The target is curlin from Pseudomonadaceae.

Target sequence: MNSLIRRVLPPPMLLLLGLNLAQQPAAAADLMNNFDLLQGADLVEAQVGPGSLAWVEQHGDQHQAQINQQGEALRALIVQRDAGNQALINQQGVDLLASIVQQGYGNQASIDQLGAHNRAHIEQHGAINNARIEQSGQGLNSSITQHTTGQNVLVRQYQ

Starting antibody Fv, with its heavy chain (HC) and light chain (LC) each numbered sequentially: VH: DVQLVESGGGLVQPGGSLRLSCTVSGISISKYIITWVRQAPGKGLEYIGYISPLEGTDYADSVKGRFTISKDTSKNTVYLQMNSLRAEDTAVYYCARLDLFLSGLDLWGQGTLVTVSS VL: DIQMTQSPSTLSASVGDRVTITCQSSQNLDNPYGLSWYQQKPGKAPKLLIYWANRLESGVPSRFSGSGSGTEFTLTISSLQPDDFATYYCAGADSNQRTTFGQGTKLEIK

Folding the sequences together gives this model.
């Protein structure tokens, strides 16, 4: 029986800068990323300012989720159901919103955002689908929705 | 047309139980938090609890242990089970959508009245 | 838990007036993303006006604006209209997205 697991990143902690070098255990982040019995979430916050949120929910087996955030006002959502889905969100900049919602088996999704005021959403319902959104610029908006098996979609937006 | 519709309100005696429903149409609840909010007559809004996309829950201290939120995704419906009801639970009960990007309740039902009285 | 304190509790004003409603949180919100404002008319459900402290929801008249950061926030109506007669609530969302409402401000038109 799988249990529902929810993870929410703590608020940005500027007062914790004195701990960061002694506490940069790349091995610890790798360990959390590789320890996936009921969850596989890895949350990396470097120089994250106010207004940032990373929300990960996983139900099922062998899911992988990674959120990397650098900047301010960065919002990321990953929701994974069933089994074996992989999600990656990378955000660098200001006022960036990203969501990945996966239902089914073995789906892969990634969102890479660089810049400001960008919006990206990936929704996958099926098996072994692959979706990637890359945004570099300002005010970009894109969405991928898949209800298929084995479909590959790439959206690239530059400005 | 996106709608949330509450139902199941009514008159119950103190100590009784009642189950409210929030039926959602026009959207899937797969990426939203559904929040219950109540308003006693002549009073302000009070947070009750929520259910997340994958059924994680949170409850206000005033109802923790007595109220349970659940959902049936095949019916796109959220439930509020209220047990051990007290006079102070008398209120209009709303369900509302919280969009995680807004951190705001952007869509509300019309409310359903629960009266707890002997 | 976050506490939200609104002032004033009641405000009387005339059509055309500029009005301000203040909301304070007991701790630093996840700014600007934690603060929202709601309008509620008698017998109706609340309606979202402003999210992220200063962004107008779709369909909300531009006479409404929000400002503030940290622990102190304001809602401003630049030129009060008869339709603005209502009760206004601020709400704060914490990192777990629990919503806490202020007590409300009743805006009465003279």
């Amino acid at each position: 029986m799988n249990s529902l697991i929810r993870r929410v990143l703590p608020p940005p902690m500027l007062l914790l800068l004195g701990l960061n070098l002694a506490q940069q255990p790349a091995a610890a982040a790798d360990l959390m990323n590789n320890f996936d019995l009921l969850q596989g979430a890895d949350l990396v916050e470097a120089q994250v300012g106010p207004g940032s949120l990373a929300w990960v929910e996983q139900h099922g087996d062998q899911h992988q989720a990674q959120i990397n955030q650098q900047g301010e006002a960065l919002r990321a959502l990953i929701v994974q159901r069933d089994a074996g889905n992989q999600a990656l969100i990378n955000q660098q900049g200001v006022d960036l919103l990203a969501s990945i919602v996966q239902q089914g088996y073995g789906n892969q999704a990634s969102i890479d955002q660089l810049g400001a005021h960008n919006r990206a959403h990936i929704e996958q319902h099926g098996a072994i689908n692959n979706a990637r959104i890359e945004q570099s610029g300002q005010g970009l908006n894109s969405s991928i929705t898949q209800h298929t098996t084995g479909q590959n979609v790439l959206v690239r937006q530059y400005q | 047309d996106v709608q949330l519709v509450e139902s199941g309100g009514g008159l119950v005696q103190p100590g009784g139980s009642l189950r409210l429903s929030c039926t959602v149409s026009g959207i899937s609840i797969s990426k939203y938090i559904i929040t219950w909010v109540r308003q006693a007559p002549g009073k302000g809004l009070e947070y009750i609890g929520y259910i997340s996309p994958l059924e994680g829950t949170d409850y206000a201290d005033s109802v923790k242990g007595r109220f349970t939120i659940s959902k049936d995704t095949s019916k796109n419906t959220v439930y509020l089970q209220m047990n051990s009801l007290r006079a102070e639970d008398t209120a209009v009960y709303y369900c509302a959508r919280l969009d995680l990007f807004l951190s705001g309740l952007d869509l509300w039902g019309q409310g359903t009245l629960v009266t707890v009285s002997s | 838990d976050i506490q939200m304190t609104q002032s004033p509790s009641t405000l009387s004003a005339s059509v055309g007036d500029r009005v301000t409603i203040t909301c304070q949180s007991s701790q630093n919100l996840d700014n600007p993303y934690g603060l929202s404002w709601y309008q509620q008319k008698p017998g109706k459900a609340p309606k979202l006006l402003i999210y992220w402290a200063n962004r107008l929801e779709s369909g909300v008249p531009s006479r409404f604006s929000g400002s503030g950061s940290g622990t102190e926030f304001t809602l401003t109506i630049s030129s009060l209209q008869p339709d603005d007669f209502a009760t206004y609530y601020c709400a704060g969302a914490d990192s777990n997205q629990r919503t806490t409402f202020g007590q409300g401000t009743k805006l009465e038109i003279k």

Every structure and binding outcome described here is a computed prediction rather than a measurement.

## Step 1: HC Ile33Met/Leu100Phe

HC Ile33 and Leu100 both rest against target Trp55, and the Leu100 backbone hydrogen-bonds to target Arg75. What happens when they become methionine and phenylalanine?

The pair is predicted to improve binding and becomes the incumbent, the best design so far and the basis for the next step. In a shifted pose, both retain those contacts, Phe100 adds target Leu53, Ala76 and Leu77, and HC Lys31 forms a salt bridge with target Glu123. The broad ring plausibly covers more hydrophobic surface, though neither substitution is tested alone.

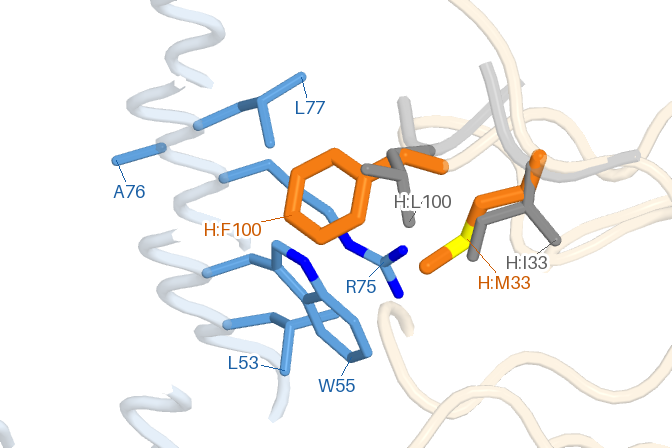
HC Ile33Met/Leu100Phe near target Leu53, Trp55, Arg75 and Leu77, with old side chains gray, new ones orange and target residues blue. Here and below, any dashes link polar atoms that lie close in one sampled model; the text follows the consensus of the predictions, so the two can differ.

## Step 2: LC Asn31Ala

Can alanine replace LC Asn31, which only grazes target Gly51 and Arg75?

The substitution is predicted to be severely damaging and is dropped. The antibody can no longer be placed reliably on the target. Such faint contacts do not explain this; the asparagine may help shape its own loop.

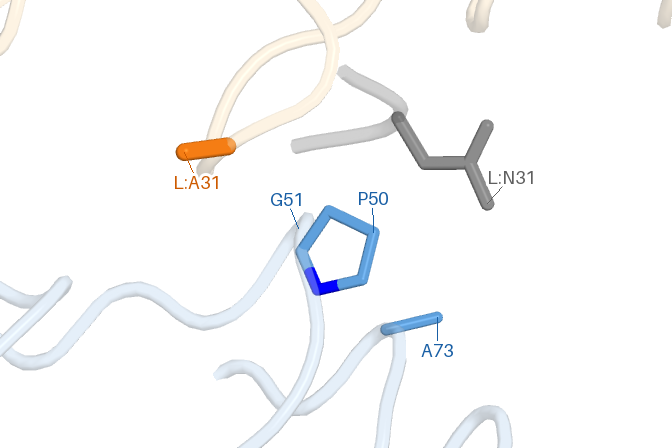
LC Asn31Ala, overlaid on the incumbent's pose near target Pro50, Gly51 and Ala73.

## Step 3: HC Leu54Pro/Phe101Tyr

HC Leu54 lies against target Glu57, Gln58 and Val79, with a backbone hydrogen bond to Glu57, while HC Phe101 contacts target Arg75, Leu97 and Ala98. How do proline and tyrosine fare in their places?

Together they are predicted to diminish binding sharply, so the incumbent stands. No trustworthy pose emerges. Proline restricts the backbone and lacks an amide hydrogen, and tyrosine brings a hydroxyl to a partly hydrophobic patch; either could be responsible.

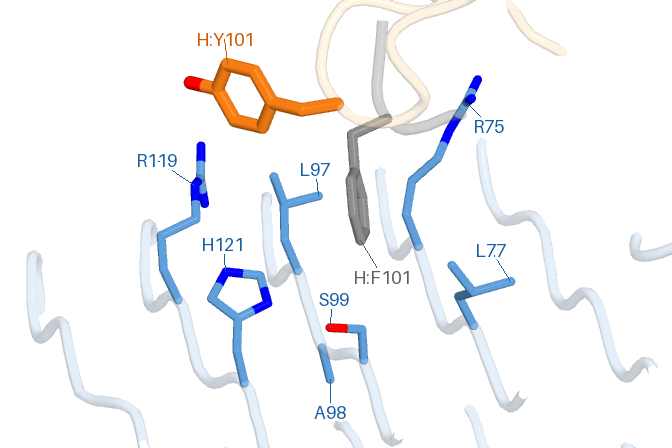
HC Phe101Tyr, overlaid on the incumbent's pose near target Arg75, Leu97, Ala98 and Ser99.

## Step 4: HC Ser103Tyr

What if HC Ser103, which hydrogen-bonds to target Arg75, becomes tyrosine?

This is predicted to impair binding greatly and is set aside. The pose is too uncertain to assign contacts. Tyrosine also has a hydroxyl, but its ring probably cannot fit where serine does.

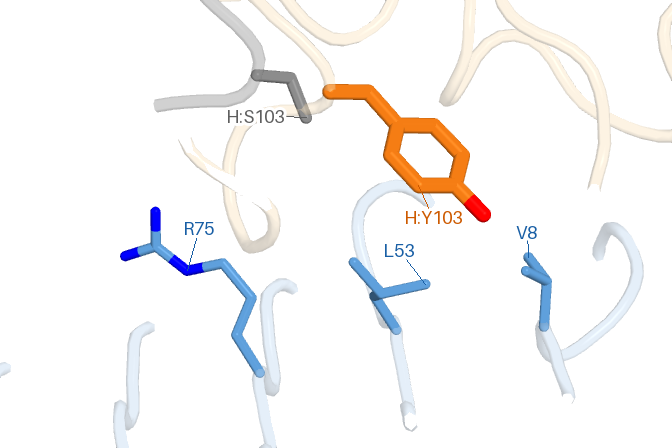
HC Ser103Tyr with target Val8, Leu53 and Arg75.

## Step 5: HC Ser103Tyr/LC Asn96Tyr

LC Asn96 brushes target Leu4, Arg6 and Trp55. What comes of putting tyrosine both there and at HC Ser103, the partner of target Arg75?

Predicted to be highly damaging, the combination is discarded. It yields no dependable pose. HC Ser103Tyr alone does similar harm, so the effect of LC Asn96Tyr remains unknown.

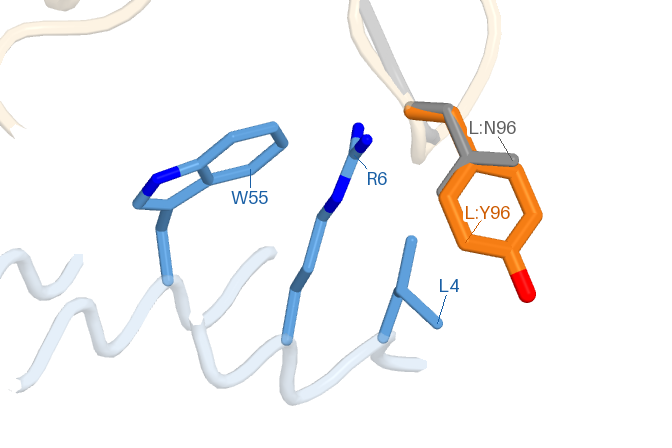
LC Asn96Tyr, overlaid on the incumbent's pose near target Leu4, Arg6 and Trp55.

## Step 6: HC Leu54Arg/LC Arg55Lys

HC Leu54 sits on target Glu57, Gln58 and Val79, whereas LC Arg55 only just reaches target Asp95. Do arginine and lysine, respectively, suit these sites?

The pair is predicted to diminish binding steeply and is not kept. With the pose unresolved, the cause is unclear: arginine may sit poorly against target Val79, or the shorter lysine may fail to reach Asp95.

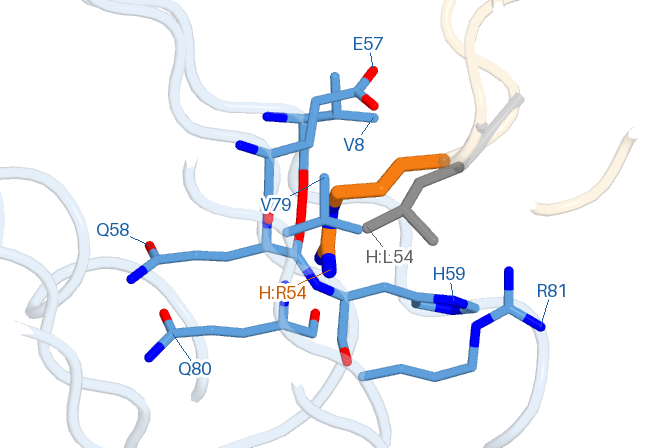
HC Leu54Arg, overlaid on the incumbent's pose near target Glu57, His59, Val79 and Arg81.

## Step 7: LC Gln97Trp

LC Gln97 leans on target Trp55. What does a tryptophan do here?

It is predicted to be very damaging, leaving the incumbent unchanged. No reliable arrangement of the complex is found. HC Met33 and Phe100 already adjoin target Trp55, so there may be no room for another large ring.

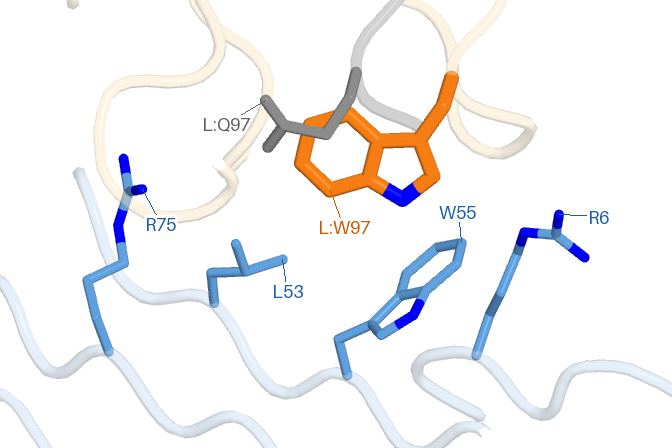
LC Gln97Trp with target Arg6, Leu53, Trp55 and Arg75.

## Step 8: HC Pro53Met

How does the design respond to methionine in place of HC Pro53, which has only marginal contact with target Glu57 and Arg81?

The substitution is predicted to boost binding greatly and joins the incumbent. The pose shifts, Met53 settles against target Glu57, and HC Phe101 gains a backbone hydrogen bond to target Arg75 and contact with Ser99. A freer backbone and a longer side chain may let the heavy chain seat better on the target's strands.

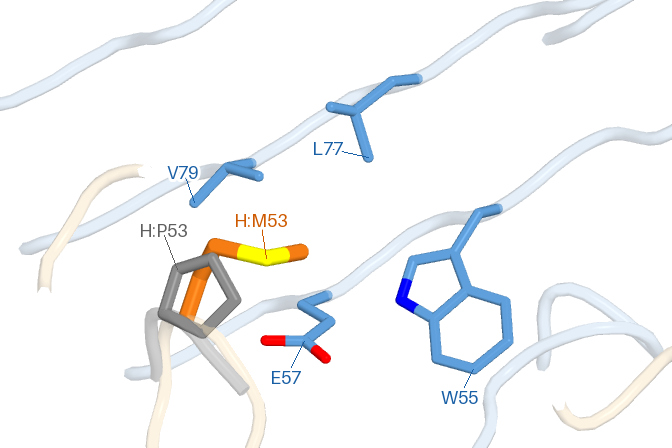
HC Pro53Met with target Trp55, Glu57, Leu77 and Val79.

## Step 9: LC Pro32Gly

LC Pro32 rests on Gly51 in a target loop. What follows when this proline becomes glycine?

The change is predicted to be advantageous and is carried forward. Gly32 has no lasting target contact itself, but LC Asp30 now hydrogen-bonds to the backbone of target Gly51, and LC Asn31 and Tyr33 meet target Pro50. Glycine's flexibility probably lets its neighbors approach more closely.

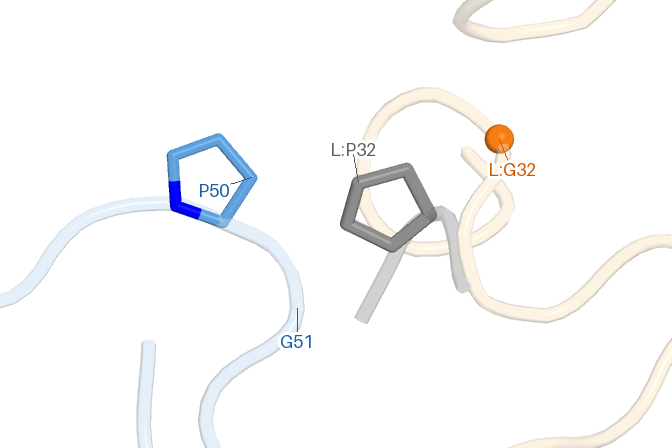
LC Pro32Gly with target Pro50 and Gly51.

## Step 10: HC Leu54Glu/LC Arg55Tyr

HC Leu54 now contacts target Glu57, Gln58, His59 and Val79, and LC Arg55 forms a salt bridge with target Asp95. What if they become glutamate and tyrosine?

The incumbent stays, as the pair is predicted to impair binding severely. In an altered pose, Glu54 gains a salt bridge to target Arg81, but Tyr55 makes no consistent contact, and LC Asp30 and Asn31 release target Gly51 and Pro50. Losing the Asp95 bridge, or placing an acid beside target Glu57, may outweigh the gain.

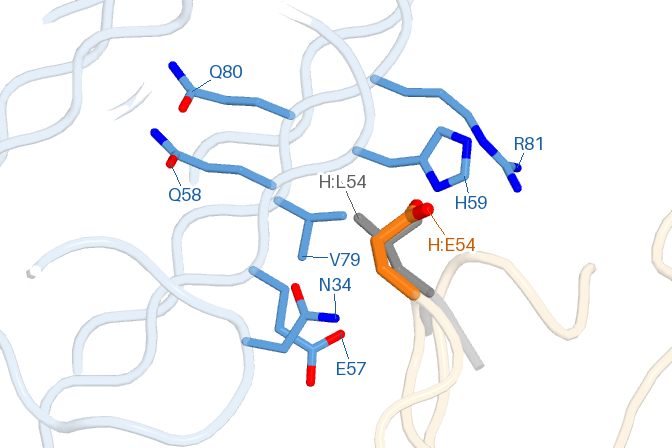
HC Leu54Glu with target Glu57, His59, Val79 and Arg81.

## Step 11: LC Trp52Arg

What is the effect of exchanging LC Trp52, which lies against target Ala73, for arginine?

Arginine is predicted to diminish binding and is not adopted. It forms a salt bridge with target Asp95, but the Ala73 contact goes, as does the hydrogen bond from LC Tyr33 to target Glu72. The new charge pair apparently cannot make up for the ring.

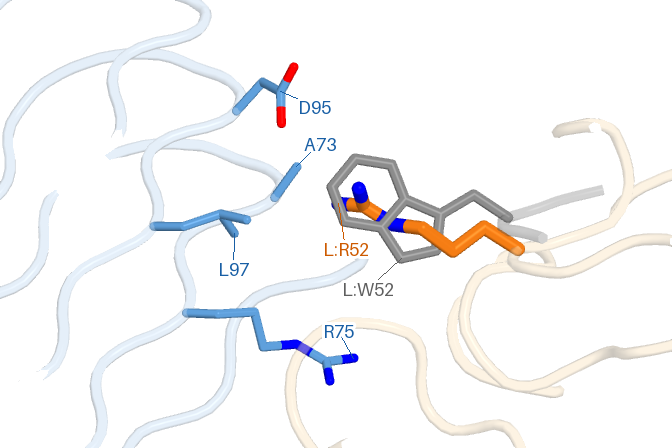
LC Trp52Arg with target Ala73, Arg75, Asp95 and Leu97.

## Step 12: LC Asp30Ile/Ser95Glu

LC Asp30 touches target Pro50 and hydrogen-bonds to the Gly51 backbone, while LC Ser95 skims target Leu53 and Trp55. How do isoleucine and glutamate compare?

They are jointly predicted to be damaging, and neither is retained. Ile30 still touches target Pro50 but loses the hydrogen bond, and Glu95 makes only glancing contacts. The missing bond is a plausible cause, though the two effects cannot be separated.

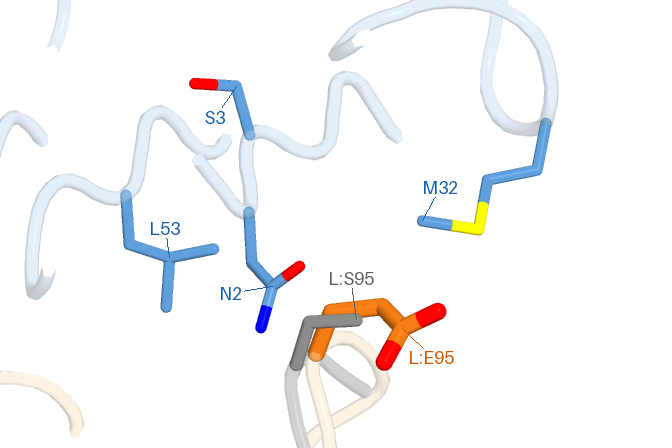
LC Ser95Glu with target Asn2, Ser3, Met32 and Leu53.

## Step 13: LC Tyr33Trp

LC Tyr33 nestles against target Pro50, Gly51 and Ala73 and hydrogen-bonds to Glu72. Can tryptophan take its place?

The swap is predicted to impair binding heavily and is rejected. The pose moves, Trp33 lies on target Leu53 and Trp55 instead, and LC Asp30, Asn31 and Trp52 lose contacts with the target's loops. Tyrosine's size and hydroxyl likely help hold this region in register.

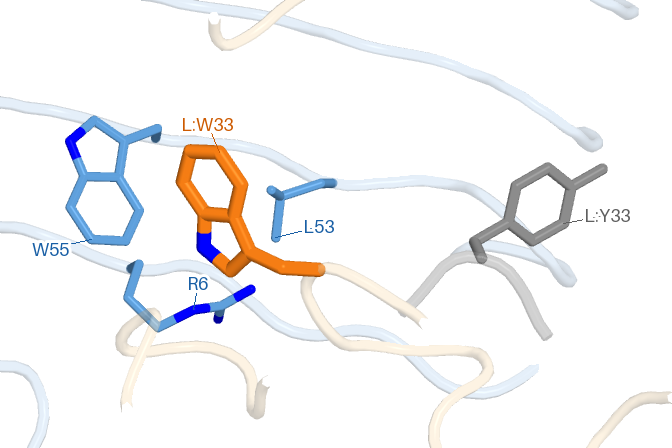
LC Tyr33Trp near target Arg6, Leu53 and Trp55, with the incumbent overlaid on the variant's pose.

## Step 14: HC Ser52Arg

HC Ser52 hydrogen-bonds to target Glu57. What happens with arginine facing that acid?

The substitution is predicted to diminish binding, so serine stays. Arg52 does form a salt bridge with target Glu57 and also touches Trp55, so the contacts do not account for the result. Immobilizing and desolvating a long, charged side chain may cost more than it returns.

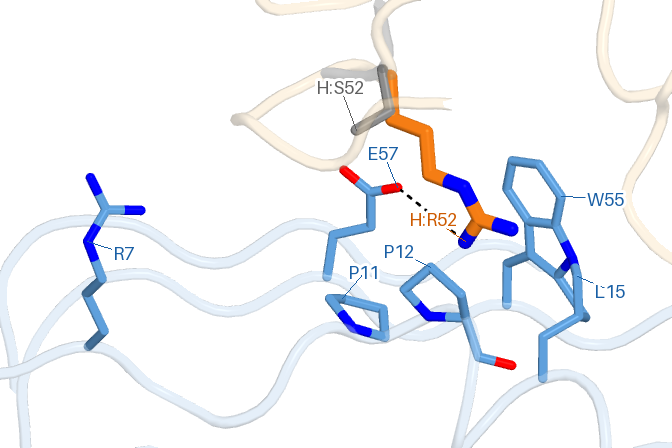
HC Ser52Arg with target residues including Arg7, Trp55 and Glu57.

## Step 15: LC Trp52Leu

Does leucine serve in place of LC Trp52 against target Ala73?

It is predicted to impair binding, and the incumbent holds. Leu52 loses that contact and merely grazes target Arg75. Since arginine also falls short here, the broad, flat shape of tryptophan seems to matter.

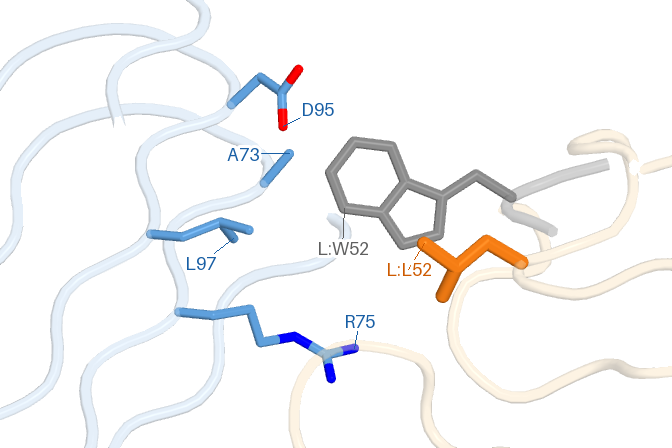
LC Trp52Leu with target Ala73, Arg75, Asp95 and Leu97.

## The resulting design

Which design comes out best?

It carries HC Ile33Met/Pro53Met/Leu100Phe and LC Pro32Gly. Together these are predicted to improve binding greatly over the start, with a confidently modelled interface.

Final sequence: VH: DVQLVESGGGLVQPGGSLRLSCTVSGISISKYMITWVRQAPGKGLEYIGYISMLEGTDYADSVKGRFTISKDTSKNTVYLQMNSLRAEDTAVYYCARLDFFLSGLDLWGQGTLVTVSS VL: DIQMTQSPSTLSASVGDRVTITCQSSQNLDNGYGLSWYQQKPGKAPKLLIYWANRLESGVPSRFSGSGSGTEFTLTISSLQPDDFATYYCAGADSNQRTTFGQGTKLEIK

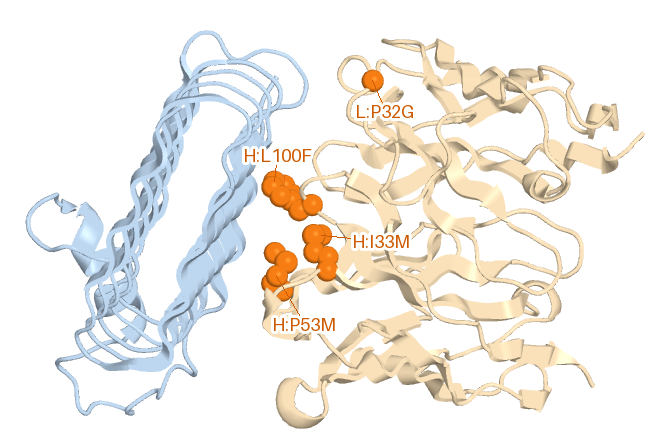
The whole final complex, with the target pale blue, the antibody pale orange and side chains that differ from the start as orange spheres.

## What curlin wants from a binder

What do the predictions favor?

Across the target's strands, they favor hydrophobic and aromatic side chains: HC Met33 and Phe100 around target Trp55, HC Phe101 against target Arg75 and Leu97, and HC Met53 and Leu54 over target Glu57 and Val79. Compact polar residues appear to fit between them, with HC Ser52 and Ser103 hydrogen-bonding to target Glu57 and Arg75, and LC Gln97 beside target Trp55.

At the target's loops, they favor a flexible LC Gly32, polar LC Asp30 and Asn31 at target Pro50 and Gly51, and aromatic LC Tyr33 and Trp52 at target Glu72 and Ala73. Salt bridges from HC Lys31 to target Glu123 and LC Arg55 to target Asp95 complete the modelled interface, though neither is tested in isolation.

The predictions disfavor proline at HC 53 and LC 32, bulky replacements for the compact polar residues, and trading a well-fitted side chain for a new salt bridge. They also argue against trimming a residue such as LC Asn31 just because its contacts look slight.